# Side-chain changes in a nanobody designed against an Acinetobacter DUF551 domain-containing protein

Target, the DUF551 domain-containing protein (possibly a single domain of it): MKNTTRTEFLKLMNDNFGYPTDSWKRLKDGDVLPLNAQVMTIGKDDDGYFYHLCYDTFNGVNVFLKNMGVTHWHIVINR

Starting nanobody, numbered sequentially along the chain: QVQLQESGGGLVQPGGSLRLSCAASGRNVSDDLMSWFRQAPGKEREFVAVAYPGSDNQFYADSVQGRFTVSRDDAKNTVYLQMNSLKPEDTAVYYCAIGEETDYNLRFAYWGQGTQVTVSA

Predicted starting complex, target first:
Amino acid sequence: MKNTTRTEFLKLMNDNFGYPTDSWKRLKDGDVLPLNAQVMTIGKDDDGYFYHLCYDTFNGVNVFLKNMGVTHWHIVINR
Amino acid sequence: QVQLQESGGGLVQPGGSLRLSCAASGRNVSDDLMSWFRQAPGKEREFVAVAYPGSDNQFYADSVQGRFTVSRDDAKNTVYLQMNSLKPEDTAVYYCAIGEETDYNLRFAYWGQGTQVTVSA
Repeated sequence: MKNTTRTEFLKLMNDNFGYPTDSWKRLKDGDVLPLNAQVMTIGKDDDGYFYHLCYDTFNGVNVFLKNMGVTHWHIVINR
Repeated sequence: QVQLQESGGGLVQPGGSLRLSCAASGRNVSDDLMSWFRQAPGKEREFVAVAYPGSDNQFYADSVQGRFTVSRDDAKNTVYLQMNSLKPEDTAVYYCAIGEETDYNLRFAYWGQGTQVTVSA
């Protein structure tokens, strides 16, 4: 999302999908992602803030998430 | 129909080497992530290595870094895994997988049947 601040982006994630702004897990903290699960991921690249759905977590998925520029994750919230 | 066939597994002593191959058919893999996973008995399947499209973008699990090398030959629609300095802990069924990394999605949609690697004294 170009031209969006971090605060605005997190507010959009909460307003649109129900992810509280302080609920995200940092990838760098090293918490183990749940296996065989769906997680929402967020990060920043040259085009701004983004979110991705990781459809199926597996042991070692953090390698891919870091390469994609992901910084935080959350268990998918169904709405 | 996309098919992946692994080969090259076998029995080897600790410190030995094996080279795995994965031949793809039904799809040109030159734009795909080509990945290796493994699953030991009683354990969860785990990532081993990935070769991104293009010649120089490869990543490895910490447990195999420096010992395993993934490579691809796009003209042969094939990915390889060179495994050196093998340890008993490397014993597993090794799977080849095709992945897609888009702006919004990471998914491994196609999997091979696996090839057994056994490292035993």

Every structure and effect on binding described here is a model's estimate, and none has been measured.

## Variant 1: p.Glu101Ile

The change p.Glu101Ile, in the binder's CDR3, is predicted to be harmless but no improvement. The starting design has no reliable binding mode, and the hydrophobic side chain that replaces the acid finds no consistent partner on the target. The starting design remains the incumbent, the best design so far.

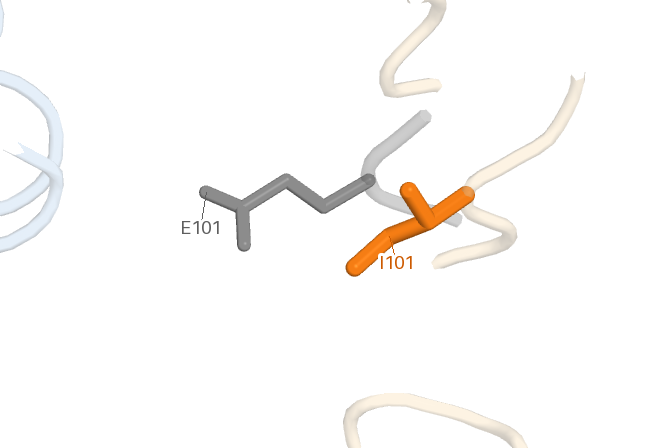
Close-up of p.Glu101Ile with the old binder laid onto the new pose, old side chain gray and new orange; target residues, otherwise blue, are too distant to be drawn. In every panel, a dashed line is a polar contact in that particular model; the text goes by what most predictions agree on, which may be fewer bonds.

## Variant 2: p.Asp31Ser/p.Leu33Ile/p.Asp103Gly

Combining p.Asp31Ser and p.Leu33Ile in CDR1 with p.Asp103Gly in CDR3 has a neutral predicted effect. The binder loses two negative charges, but its placement stays uncertain, leaving no contacts to interpret. The incumbent stands.

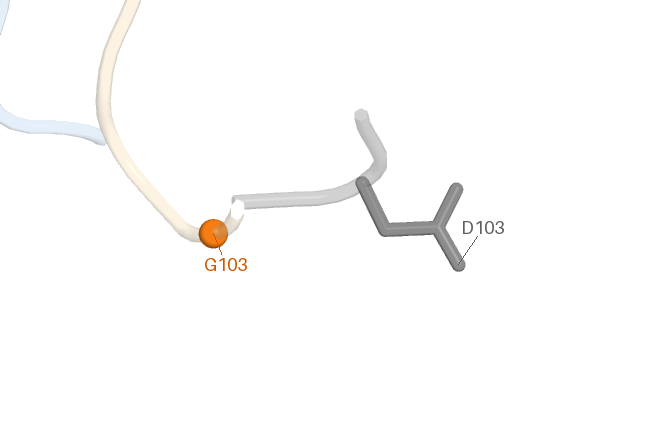
Close-up of p.Asp103Gly, with the old binder laid onto the new pose and no target residue near enough to draw.

## Variant 3: p.Leu33Ile/p.Asn57Lys/p.Asp103Gly

The set p.Leu33Ile/p.Asn57Lys/p.Asp103Gly, one change in each CDR, is predicted to be helpful. A binding mode emerges in which binder Ile33 grazes target Phe64, binder Lys57 brushes target Asn67, and binder Gly103 just reaches target His52.

Such faint contacts hardly explain the gain. The comparison with variant 2 hints at a role for Lys57, but the two also differ at binder position 31, so no single change can be credited. All three are carried forward in the new incumbent.

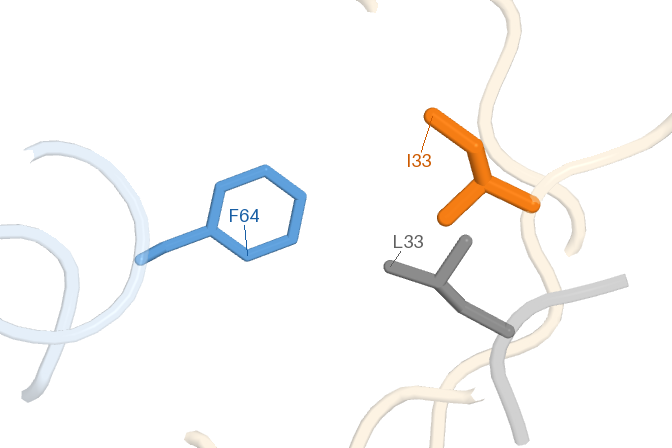
Close-up of p.Leu33Ile with target Phe64.

## Variant 4: p.Phe108Ile

For p.Phe108Ile in CDR3, the predicted effect is strongly negative. Binder Phe108 rests against target Phe58, in a loop, and target Phe64, in a helix; with isoleucine, the complex can no longer be modelled with confidence. Both side chains are hydrophobic, so the broad, flat ring probably matters for fitting between these aromatic partners. Phe108 stays.

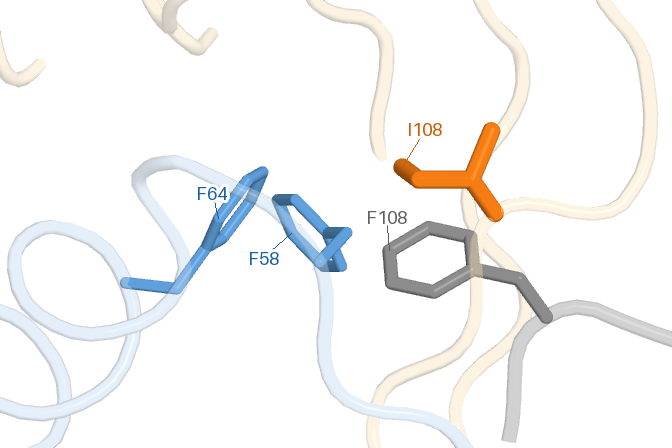
Close-up of p.Phe108Ile with target Phe58 and Phe64.

## Variant 5: p.Glu101Ile

Made on the current incumbent, p.Glu101Ile is predicted to be helpful. Binder Glu101 forms a hydrogen bond to His52 in a target strand, whereas Ile101 lies against that histidine. A nonpolar contact may be worth more here because it avoids the cost of stripping water from a carboxylate.

The same change did nothing in variant 1, presumably because a side chain can contribute only once the binder is positioned. Ile101 joins the incumbent.

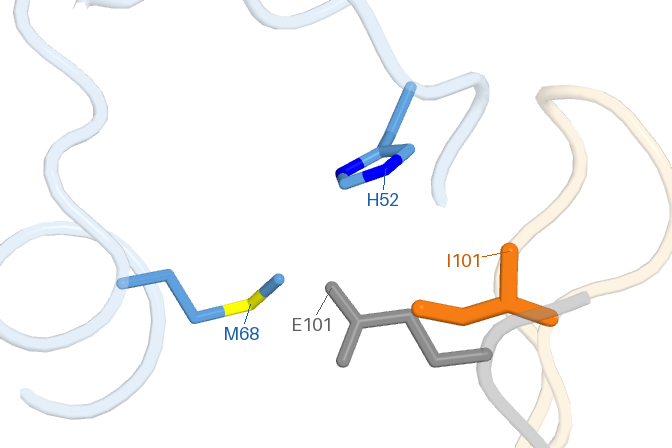
Close-up of p.Glu101Ile with target His52 and Met68.

## Variant 6: p.Tyr104Arg

The CDR3 change p.Tyr104Arg is predicted to be very harmful. Binder Tyr104 nestles among target Phe17, Tyr51 and Leu53, and its backbone is hydrogen-bonded to that of Leu53. Arginine gives up all of this and contacts target His52 instead. A flexible, charged side chain seems a poor match for this largely nonpolar site, and the change is dropped.

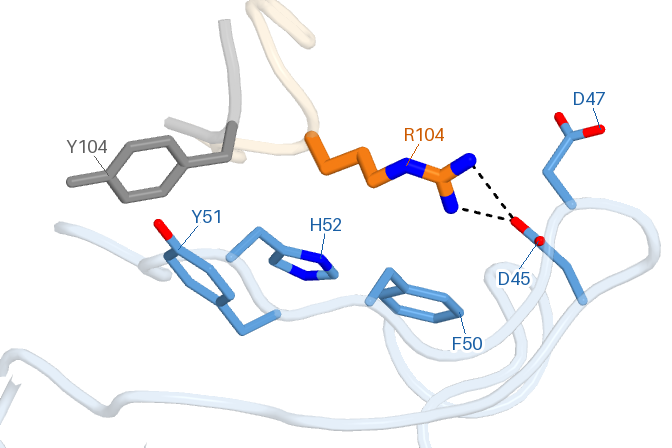
Close-up of p.Tyr104Arg, with the old binder laid onto the new pose, beside target Asp45, Asp47, Phe50, Tyr51 and His52.

## Variant 7: p.Ile101Thr/p.Asn105Ala/p.Leu106Met

Together, the CDR3 changes p.Ile101Thr, p.Asn105Ala and p.Leu106Met have a negative predicted effect. Binder Thr101 does not sustain isoleucine's contact with target His52. Binder Ala105 still meets target Tyr55, and binder Met106 preserves leucine's backbone hydrogen bonds to target Leu53 and Tyr55 and its contacts with target Phe64 and Met68.

Elsewhere, binder Phe59 gains target Val63 and Phe64, while binder Tyr104 loses target Phe17. The lost contacts may outweigh those gained, but the changes cannot be separated, and none is kept.

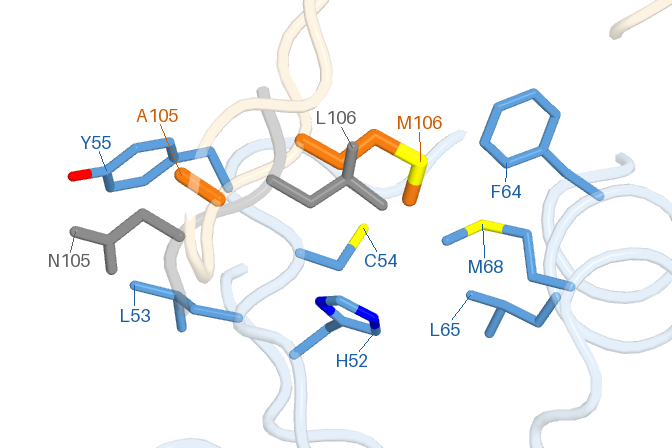
Close-up of p.Leu106Met and p.Asn105Ala with target residues including Leu53, Tyr55, Phe64 and Met68.

## Variant 8: p.Tyr104Leu/p.Asn105Tyr/p.Leu106Lys

Rewriting consecutive CDR3 residues as p.Tyr104Leu/p.Asn105Tyr/p.Leu106Lys is predicted to be severely harmful. In the incumbent, this stretch pairs with the target strand through backbone hydrogen bonds to Leu53 and Tyr55; the variant has no dependable pose. Losing the ring at binder position 104 and placing a charge at 106 are both plausible causes. The incumbent is unchanged.

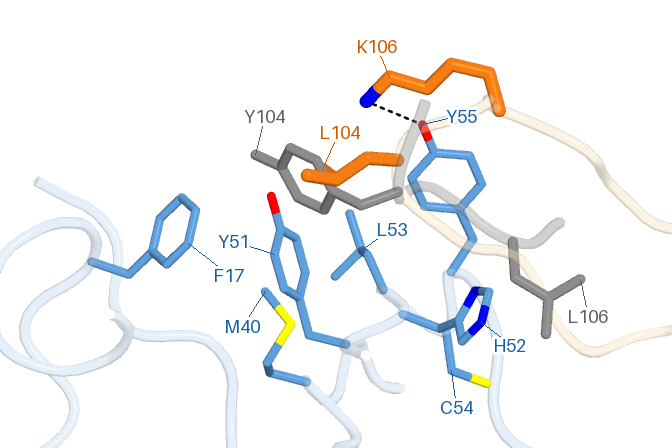
Close-up of p.Tyr104Leu and p.Leu106Lys with target Phe17, Met40 and Tyr51 through Tyr55.

## Variant 9: p.Leu106Arg

On its own, p.Leu106Arg has a large negative predicted effect. Binder Leu106 ties two parts of the target together, its backbone bonded to the strand and its side chain touching helical Phe64 and Met68. With arginine, no convincing complex forms. This position probably cannot bury a charge, which fits the pose being lost in the lysine-bearing variant and retained in the methionine-bearing one. Leucine is kept.

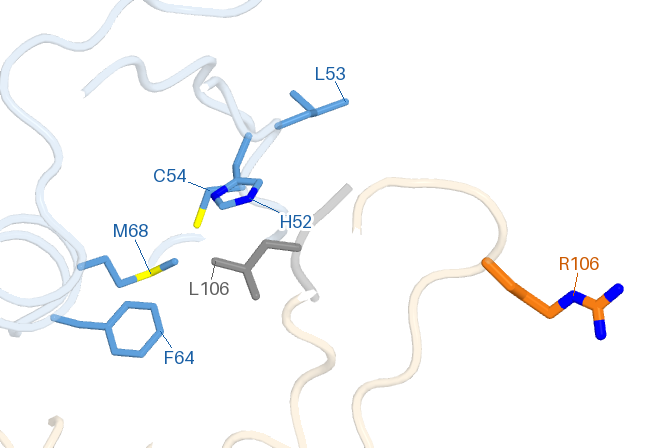
Close-up of p.Leu106Arg, with the variant laid onto the earlier pose, beside target His52, Leu53, Cys54, Phe64 and Met68.

## Variant 10: p.Arg107Lys

The charge-preserving CDR3 change p.Arg107Lys is predicted to be highly harmful. Lysine, like arginine, lies against target Tyr55, but binder Tyr104 parts from target Phe17. Positive charge alone therefore seems insufficient. Arginine's flat guanidinium group may suit the tyrosine ring better and help seat the loop, so far as these contacts allow a guess. Arg107 remains.

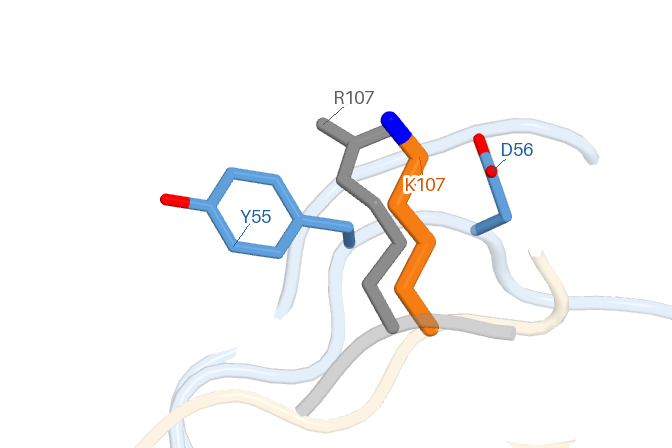
Close-up of p.Arg107Lys with target Tyr55 and Asp56.

## Variant 11: p.Tyr52Met

In CDR2, p.Tyr52Met has a positive predicted effect. Both the old and the new side chain touch target Met68, and binder Leu106 actually loses its contact with that residue, so the contacts do not explain the gain. A slim, flexible methionine may simply settle against the helix more easily than a bulky ring. This variant becomes the incumbent.

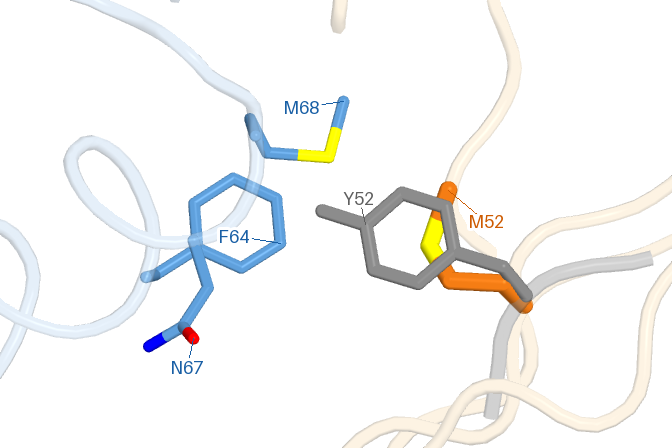
Close-up of p.Tyr52Met with target Phe64, Asn67 and Met68.

## Variant 12: p.Tyr104His/p.Arg107Pro/p.Phe108Leu

The CDR3 combination p.Tyr104His/p.Arg107Pro/p.Phe108Leu is predicted to be very harmful. The binding mode becomes uncertain, and with it the contacts these positions made with target Phe17, Tyr51, Leu53, Tyr55, Phe58 and Phe64. Histidine is smaller and more polar than tyrosine, proline constrains the backbone, and leucine lacks an aromatic face. Any of these could be responsible, and all are discarded.

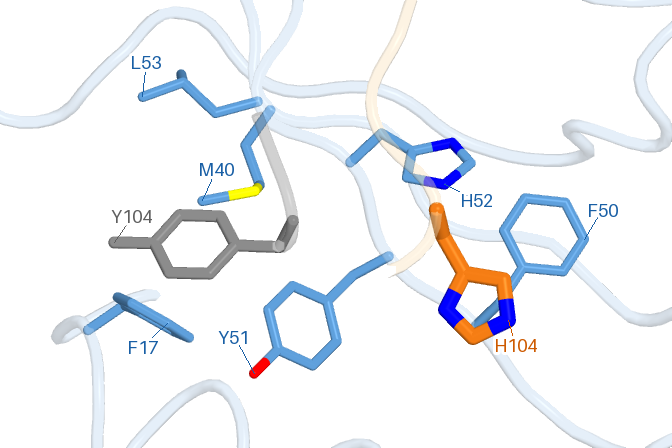
Close-up of p.Tyr104His, with the variant laid onto the earlier pose, beside target residues including Phe17, Tyr51 and Leu53.

## Variant 13: p.Asn105Arg

The change p.Asn105Arg in CDR3 is predicted to be harmless, with no real gain. Binder Asn105 touches target Tyr55; arginine keeps that contact, adds a hydrogen bond to the same residue, and reaches target Leu53. The cost of ordering a long side chain may cancel the benefit of these additions. The incumbent keeps Asn105.

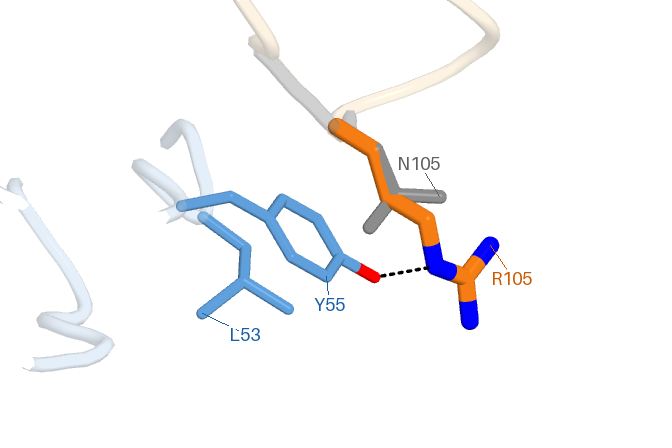
Close-up of p.Asn105Arg with target Leu53 and Tyr55.

## Variant 14: p.Arg107His

With p.Arg107His, the predicted effect is strongly negative. Histidine maintains the contact with target Tyr55, and binder framework residue Phe47 gains one with target Phe64, but binder Tyr104 comes away from target Phe17 and Leu53. As with lysine, the disturbance appears further along CDR3, suggesting that Arg107 helps position its neighbours. The change is not adopted.

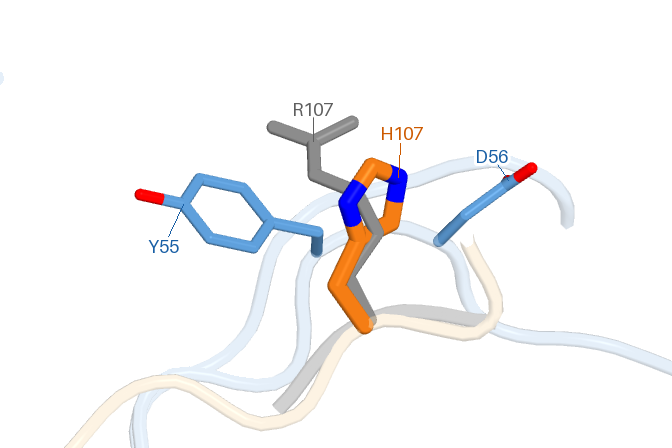
Close-up of p.Arg107His with target Tyr55 and Asp56.

## Variant 15: p.Ile33Thr/p.Met52Tyr/p.Arg107Lys

Spread across the three CDRs, p.Ile33Thr/p.Met52Tyr/p.Arg107Lys is predicted to be severely harmful. In the incumbent, binder Ile33 and Met52 both lean on target Met68, and binder Arg107 on target Tyr55; the variant cannot be placed reliably. It reverses a favorable change and repeats an unfavorable one, so the result says little about Thr33 itself. The incumbent holds.

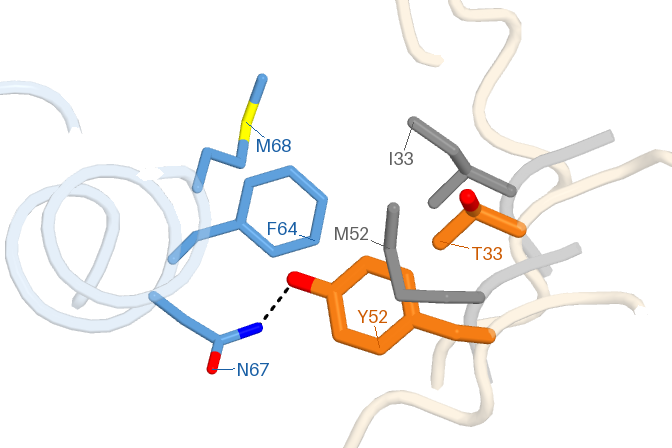
Close-up of p.Met52Tyr and p.Ile33Thr with target Phe64, Asn67 and Met68.

## Variant 16: p.Tyr104Trp

Enlarging the ring through p.Tyr104Trp has a large negative predicted effect. Tryptophan retains the contacts with target Phe17, Tyr51 and Leu53, keeps the backbone hydrogen bond, and also reaches target Met40. The contacts thus offer no explanation, although the site may be too tight for an indole. More contact need not mean a better design, and Tyr104 stays.

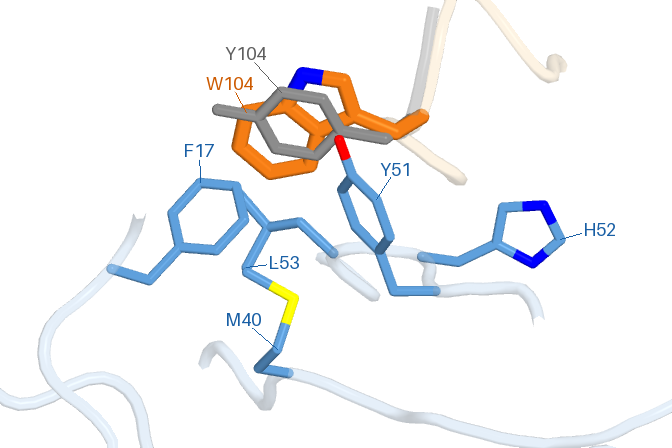
Close-up of p.Tyr104Trp with target Phe17, Met40, Tyr51, His52 and Leu53.

## Variant 17: p.Tyr104Arg

Repeated on the incumbent that carries Met52, p.Tyr104Arg is predicted to be harmful, though less so than in variant 6. Arginine now preserves the backbone bond to target Leu53 and touches target Tyr51, while binder Ile33 gains target Phe64. The side-chain contacts with target Phe17 and Leu53 are still lost. The surviving strand pairing may soften the penalty, but tyrosine is retained.

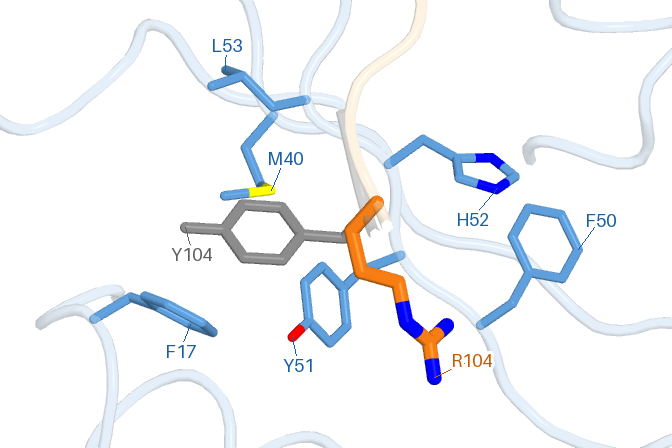
Close-up of p.Tyr104Arg with target residues including Phe17, Tyr51 and Leu53.

## Variant 18: p.Arg107Asn

The predicted effect of p.Arg107Asn is strongly negative. Asparagine still meets target Tyr55, so the contacts leave the loss unexplained. With lysine and histidine also disfavored, the position appears to need arginine's combination of reach, flatness and charge. Arg107 is kept.

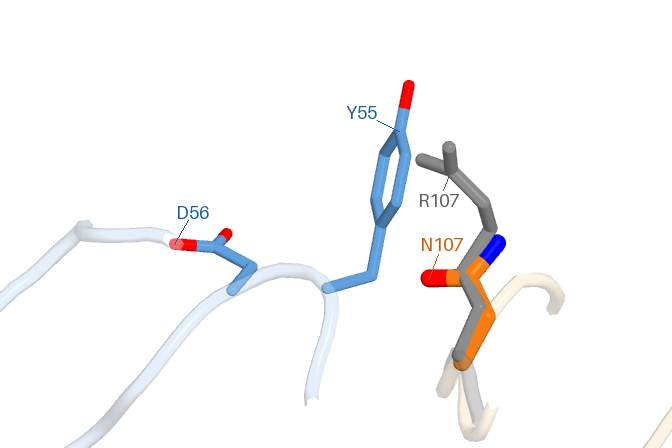
Close-up of p.Arg107Asn with target Tyr55 and Asp56.

## The final design

The best design overall is variant 11, which carries p.Leu33Ile/p.Tyr52Met/p.Asn57Lys/p.Glu101Ile/p.Asp103Gly. It is predicted to be far better than the starting design, and its interface is modelled with moderate confidence.

Final sequence: QVQLQESGGGLVQPGGSLRLSCAASGRNVSDDIMSWFRQAPGKEREFVAVAMPGSDKQFYADSVQGRFTVSRDDAKNTVYLQMNSLKPEDTAVYYCAIGEITGYNLRFAYWGQGTQVTVSA

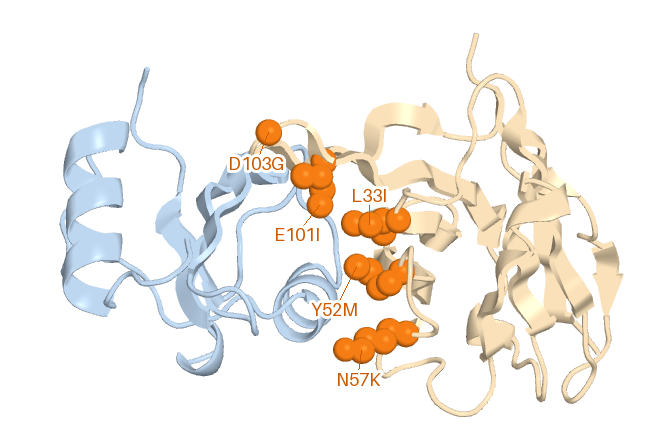
The whole final complex, with the target pale blue, the binder pale orange and side chains that differ from the start as orange spheres.

## What the target wants from a binder

The predictions favor a CDR3 that pairs backbone to backbone with target Leu53 and Tyr55. Binder position 104 prefers tyrosine against target Phe17, Tyr51 and Leu53. Position 106 suits an uncharged, hydrophobic residue such as leucine beside target Phe64. Position 107 calls for arginine at target Tyr55, and 108 for phenylalanine against target Phe58 and Phe64. At binder position 101, isoleucine is preferred to glutamate next to target His52, while 105 accepts asparagine or arginine.

The target helix is covered by nonpolar binder side chains: Ile33 and Met52 at Met68, Val50 at Phe64, and Phe59 across Phe64, Asn67 and Met68. Of these, only Met52 was shown in isolation to improve the prediction. The framework, whose residues were not varied, meets the target's loops: binder Phe37 touches Phe58, Glu44 touches Leu35, and Glu46 touches Asn59. Binder Phe47 lies against target Phe58 and Gly60 and forms a backbone hydrogen bond with target Asn59.

The predictions disfavor charge at binder positions 104 and 106, a larger ring at 104, loss of the ring at 108, and every tested replacement of Arg107, even lysine.